User: How does this starting design sit on its target, a phage protein from Ruminococcus?

Target: MESILIGYLNSKGYTAYGEEPEKPPREYLVVGKVGSRHTNHIDGAVITIRSYSGSMEQAAELNKHIKRIMLYELPELSDIVGVYLNSDYPQADPDTRRYRYQAVYDITYYEDYEE

Starting minibinder: SDLSEALDIFERALYQYLAGKISFDDFIYYEQEFLRALINDEEPISDEQYRRIRRIKDQIKVARREHRAAQ

Structure prediction before any mutation:
Amino acid sequence: MESILIGYLNSKGYTAYGEEPEKPPREYLVVGKVGSRHTNHIDGAVITIRSYSGSMEQAAELNKHIKRIMLYELPELSDIVGVYLNSDYPQADPDTRRYRYQAVYDITYYEDYEE
Amino acid sequence: SDLSEALDIFERALYQYLAGKISFDDFIYYEQEFLRALINDEEPISDEQYRRIRRIKDQIKVARREHRAAQ
Repeated sequence: MESILIGYLNSKGYTAYGEEPEKPPREYLVVGKVGSRHTNHIDGAVITIRSYSGSMEQAAELNKHIKRIMLYELPELSDIVGVYLNSDYPQADPDTRRYRYQAVYDITYYEDYEE
Repeated sequence: SDLSEALDIFERALYQYLAGKISFDDFIYYEQEFLRALINDEEPISDEQYRRIRRIKDQIKVARREHRAAQ
């Protein structure tokens, strides 16, 4: 799921990583997986997307754009049942001066998607 | 069941959207409510529910593409 999301976000013109890069650009995304579910016919993944920018305001704006893509566009993929926004919130680390928003998504997809 | 009721509501919202009675944003709201019910359902999805979800999803896919093309 993570690799697919990273590729998708890159195709939309965003810089996305699966883990924190050593030399990050000013504006970027980090995609992580918190957990997964398997039910009969339907799978789920709990995905975090962290939106980093040069200020909290800019990180919030990036997060807003990503939420729009995740909720309105990603479900157009035939294997995706849907994308539910669980929560989003600011996460500042003043020690590193990395300003970010974290959004938590529940992505539901068809079991046969991974075959 | 709770999932079947959520599916009824969501399918009705799809038909209202296609009939021009609600906005696309209103339709997304109902989709979010359905997905919440689907995620929180601890019971296995029945074969009937699964087939119903797939049929609805095929119709939604067309609706989303038409909405984007109109923007």

Reply: The complexes are models, so every structure and binding outcome here is computed rather than measured. The 71-residue binder uses its second and third helices. On helix 2, F24, D25 and I28 meet the target's Y72, while Q32, L35, R36, L38 and I39 lie along the target's strands around Y84. On helix 3, Y50, R54 and K57 touch the target's Y110, and R64 and R68 reach the helical stretch around its E76.

User: What does Q32->I do in the binder?

Reply: It scores below the starting design, our template. Q32 hydrogen-bonds to the backbone of the target's V83 and L85 and rests against Y84. Isoleucine cannot make those side-chain bonds and may offer little in exchange, though its placement is too uncertain to tell.

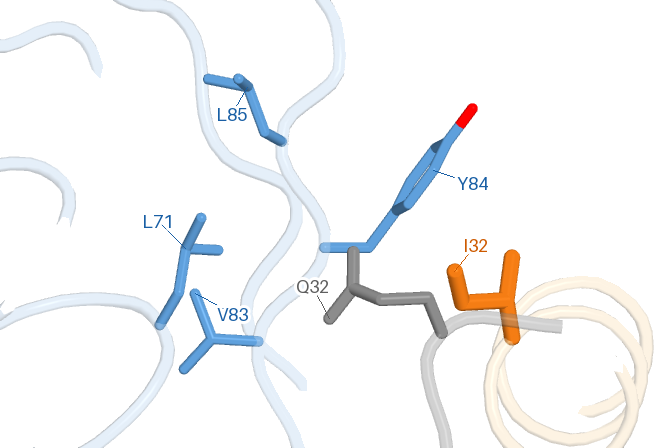
Q32->I near the target's L71, V83, Y84 and L85, with the old side chain gray, the new one orange and target residues blue. These views use one predicted model apiece and draw its polar contacts as dashes; the description keeps to bonds found in a majority of the models.

User: And Q32->R?

Reply: Computed binding goes down. Arginine loses both backbone bonds and only grazes the target's Y84. The binder's D25 and I28 also let go of the target's Y72, and L35 of V83, suggesting that this long, charged side chain unsettles helix 2.

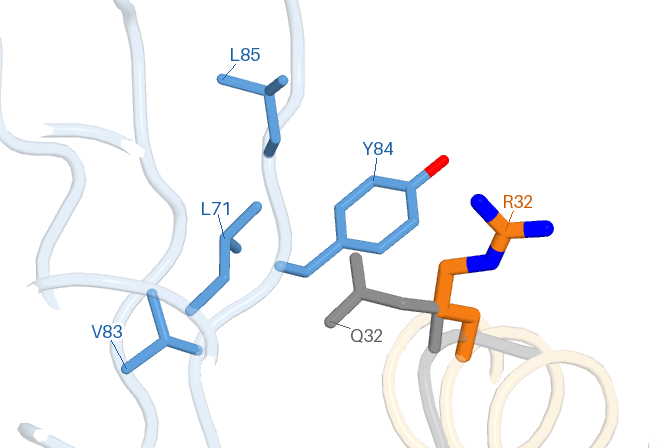
Q32->R beside the target's L71, V83, Y84 and L85.

User: What about Q32->H + D47->Y?

Reply: The pair is far inferior by the score. It replaces both the glutamine bonded to the target's strand and the aspartate bonded to the target's H41. No reliable arrangement emerges, and either edit could be responsible.

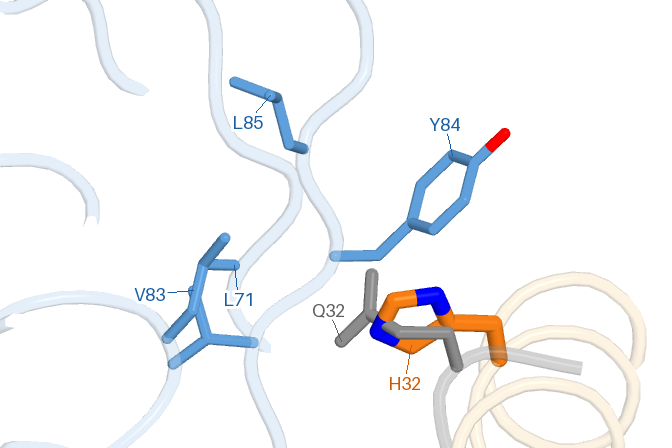
Q32->H with the target's L71, V83, Y84 and L85.

User: How does I39->E fare?

Reply: It scores far below the template. I39 lies against the target's Y84 and D106, with its backbone bonded to R37. The variant's position is uncertain, but glutamate plausibly gives up nonpolar contact while bringing a negative charge close to D106.

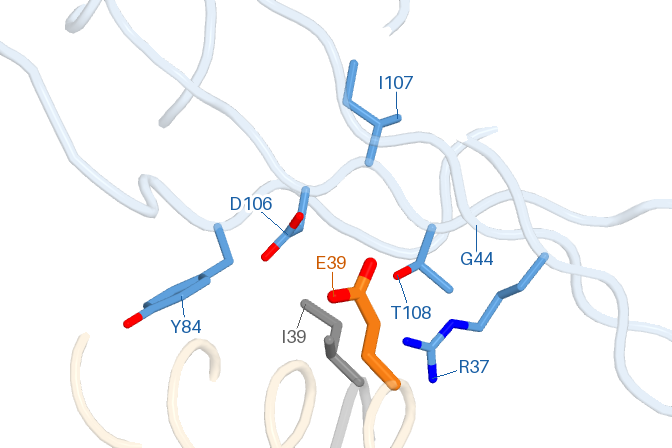
I39->E among the target's R37, G44, Y84, D106, I107 and T108.

User: And I39->A + R68->E?

Reply: Computed binding goes down. Alanine has less surface to offer the target's Y84 and D106. R68 touches the target's E73 and forms a salt bridge with E76, both of which glutamate could repel. Without a dependable pose or separate edits, these remain possible causes.

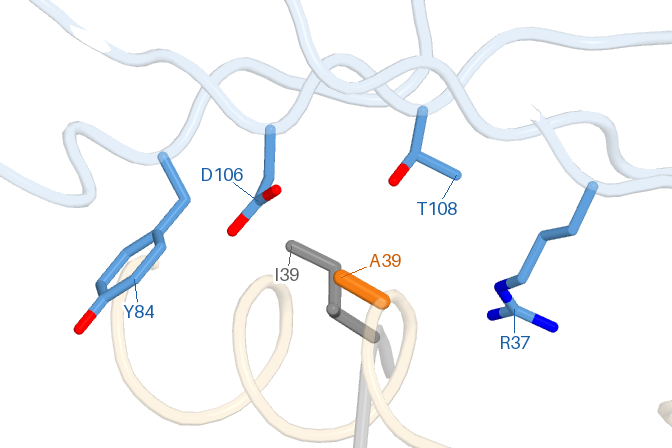
I39->A near the target's R37, Y84, D106 and T108.

User: What happens with E31->K + R64->I?

Reply: This round is far inferior by the score. E31 has no lasting target contact, whereas R64 bonds to the backbone of the target's Y72 and touches P75 and E76. The variant has no trustworthy placement, so the contacts cannot say whether the charge reversal or the branched isoleucine matters more.

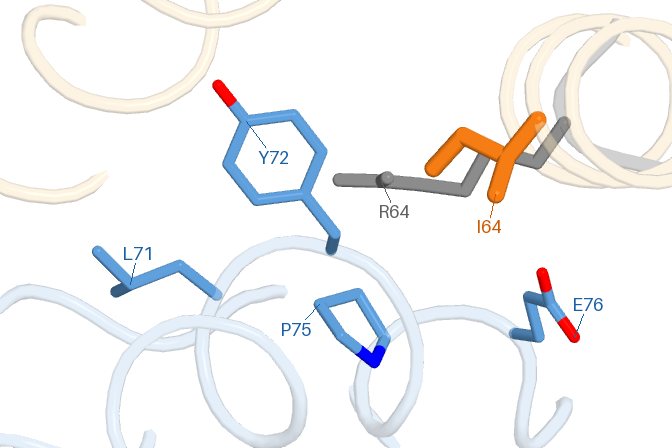
R64->I laid onto the earlier design's pose, with the target's L71, Y72, P75 and E76.

User: What about I28->F + R36->P?

Reply: Computed binding goes down sharply. I28 leans on the target's Y72, and R36 on its Y84. Proline lacks the backbone NH that a helix needs and may distort helix 2, but the pose is unresolved and phenylalanine could also contribute.

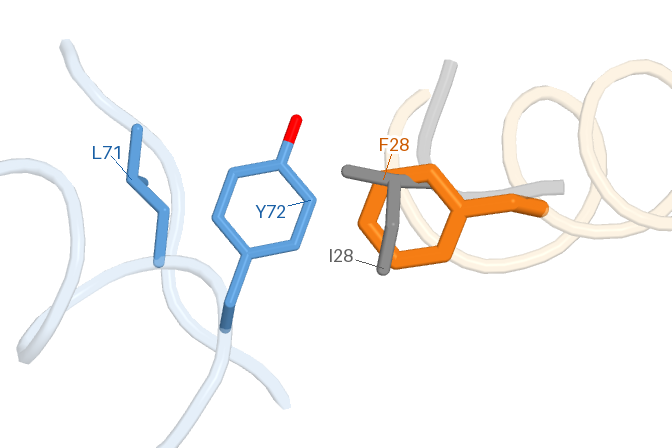
I28->F next to the target's L71 and Y72.

User: What does F10->L do?

Reply: It scores far above the template and replaces it. Neither side chain, on helix 1, keeps contact with the target, yet helix 3's contacts shift. The binder's I53 takes over from Y50 against the target's I42. K57 moves its backbone bonding from the target's P75 and I80 to V81, and K61 gains a bond to the P75 backbone. The smaller leucine may let the helices settle differently, an indirect effect.

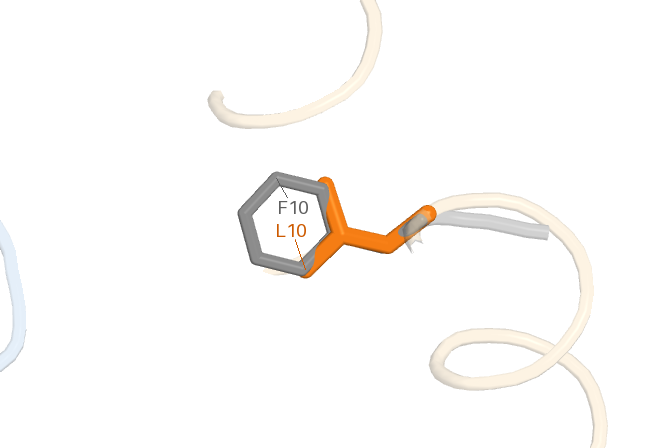
F10->L, with no target residue close enough to be drawn.

User: And I28->M + R64->L?

Reply: The pair is superior by the score and joins F10->L in the template. Methionine keeps the contact with the target's Y72. Leucine keeps only P75, giving up arginine's contact with E76 and its bonds to the L71 and Y72 backbones. The binder's D25 also loses its bond to Y72. Snug nonpolar contact may outweigh those exposed hydrogen bonds, though neither edit can be credited alone.

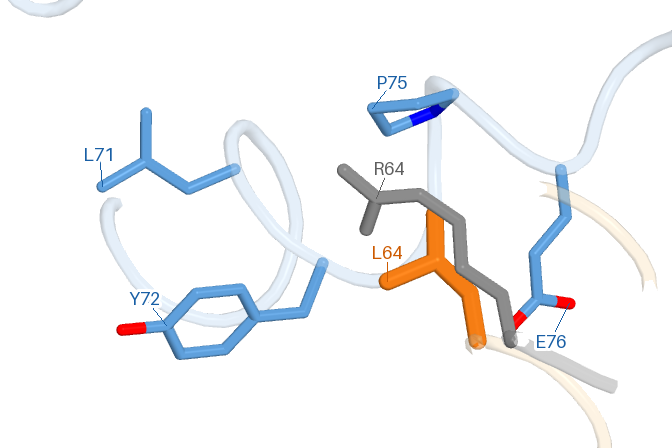
R64->L beside the target's L71, Y72, P75 and E76.

User: How about E43->K?

Reply: It scores level with the template, which stays. Neither residue in this binder loop holds on to the target, which probably explains why reversing the charge matters little.

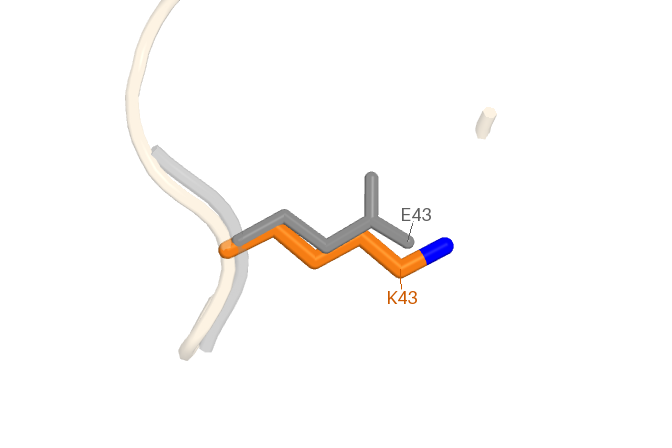
E43->K, with no target residue within drawing range.

User: What comes of I39->E + Y50->K?

Reply: Computed binding goes down steeply, and no pose can be trusted. Glutamate again replaces the isoleucine beside the target's D106, while lysine removes a ring that lies against the target's H41, I42 and Y110. I39->E alone causes a large drop on the starting design, so lysine's share is unknown.

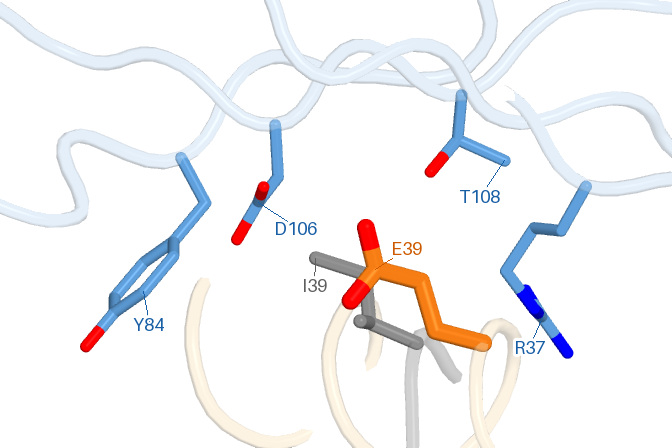
I39->E with the target's R37, Y84, D106 and T108.

User: And the binder's N40->H?

Reply: Computed binding is essentially unchanged, so the template keeps N40. Asparagine just brushes the target's R37. Histidine makes no steady contact, while the neighboring I39 gains one with R37. This end of helix 2 seems peripheral.

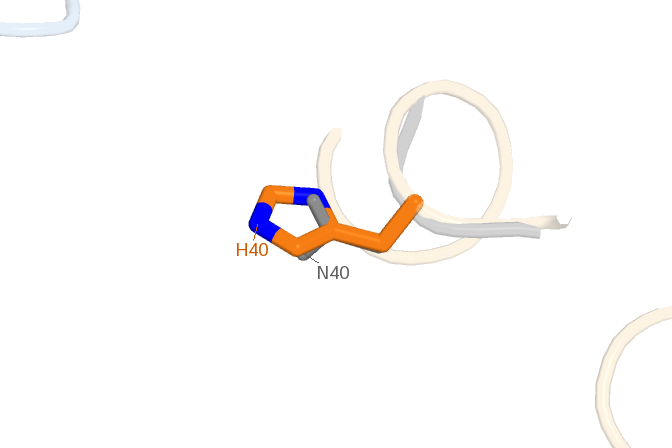
The binder's N40->H, with no target residue near enough to show.

User: What does L64->W do?

Reply: It is far inferior by the score. Tryptophan keeps the target's P75, adds contact with Y72 and bonds to its backbone, and the binder's R68 gains contact with E76. However, Q32 loses the target's Y84 and its L85 bond, and L35 loses V83. The bulky ring may lever helix 2 off the strand, so local gains can carry a distant cost.

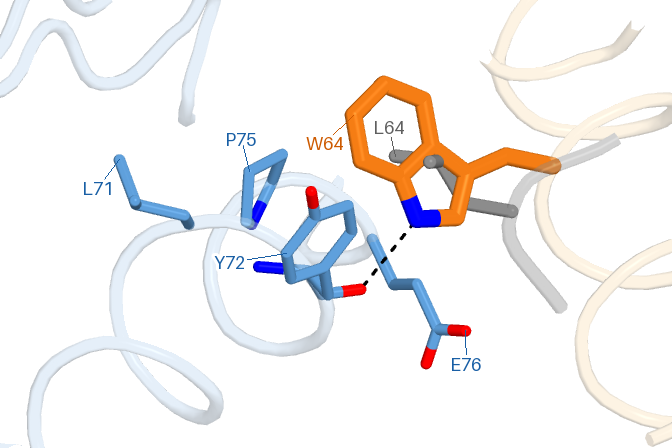
L64->W by the target's L71, Y72, P75 and E76.

User: What about K61->G?

Reply: It scores about even and is not carried forward. K61 bonds to the backbone of the target's P75, L77 and I80 and touches E76 and S78, while glycine only skims P75 and E76. The binder's K57 leaves the target's V81 backbone and takes over those same bonds, so one lysine apparently covers for the other.

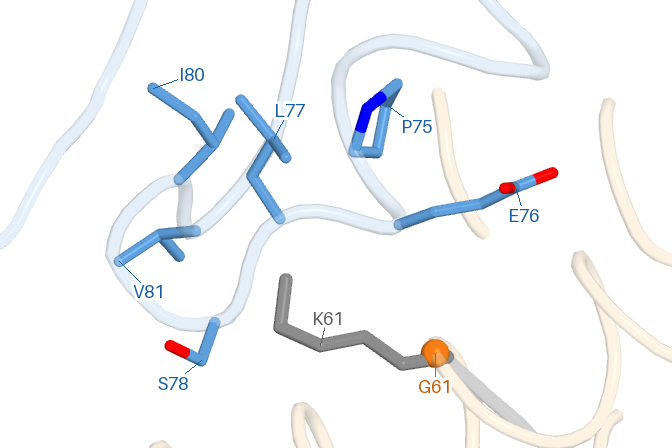
K61->G with the target's P75, E76, L77, S78, I80 and V81.

User: And Q32->F + K61->Y?

Reply: Together they score below the template. Phenylalanine trades glutamine's backbone bonds for contact with the target's L71 and Y72, keeping Y84. Tyrosine retains only E76, and this time K57 gains no replacement bonds. That uncompensated loss may be the cost, but the edits are not separated.

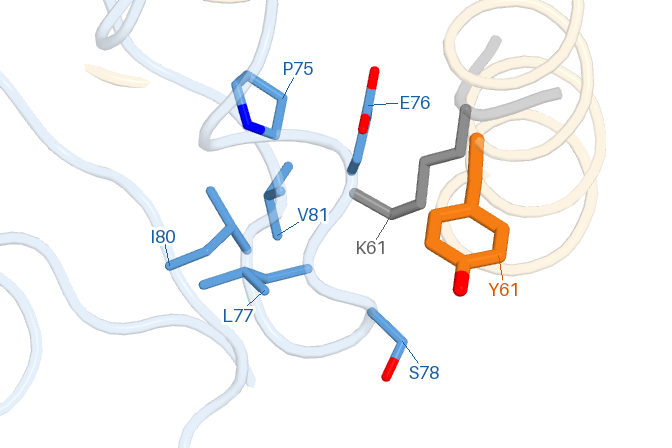
K61->Y near the target's P75, E76, L77, S78, I80 and V81.

User: How does Q32->F + R36->K fare?

Reply: Computed binding goes up, and both edits enter the template. F32 again spans the target's L71, Y72 and Y84, and K36 lies against Y84 as arginine does. Glutamine's bonds are thus dispensable here, perhaps because a flat ring bridges helix and strand in a way isoleucine and arginine do not. The contrast with the previous round could reflect keeping K61, adding K36, or both.

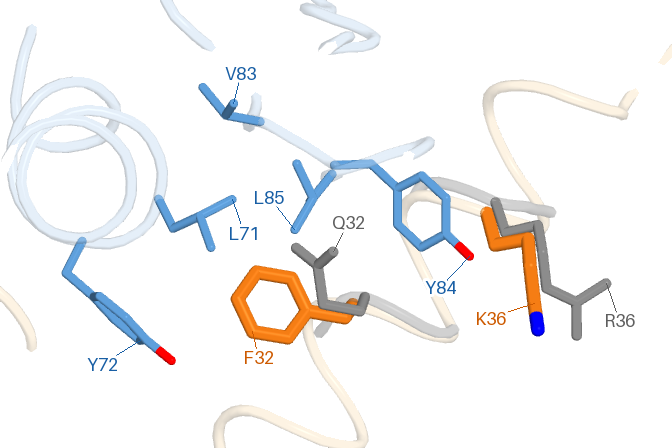
Q32->F + R36->K with the target's L71, Y72, V83, Y84 and L85.

User: Which design is best overall?

Reply: The one carrying F10->L + I28->M + Q32->F + R36->K + R64->L. It scores far above the start and has a confidently predicted interface.

Final design: SDLSEALDILERALYQYLAGKISFDDFMYYEFEFLKALINDEEPISDEQYRRIRRIKDQIKVALREHRAAQ

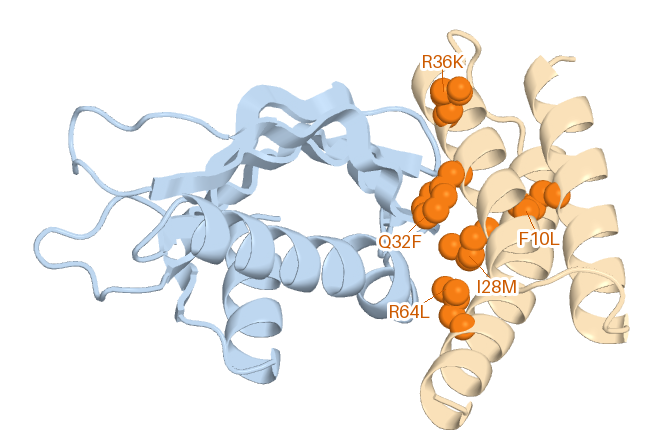
The whole final complex, with the target pale blue, the binder pale orange and side chains that differ from the start as orange spheres.

User: What does this target want from a binder?

Reply: The predictions favor a largely nonpolar helix 2 face. The binder's F24, M28 and F32 gather around the target's Y72, L35 covers V81 to V83, and I39 meets Y84 and D106. Position 32 suits glutamine for backbone bonding or, paired with K36, phenylalanine.

On helix 3, they favor a lysine at 57 or 61 bonding to the target's backbone from P75 to I80, and a moderate side chain such as L64, tested with M28, against P75. The binder's Y50 on the target's Y110 and R68 beside its E73 and E76 persist, though neither is tested alone. Away from the interface, leucine at binder position 10 brings the largest predicted gain.

The predictions disfavor glutamate at binder position 39, isoleucine or arginine at 32, and tryptophan at 64. Proline at 36 and glutamate at 68 are also suspect, though each appears only alongside another edit.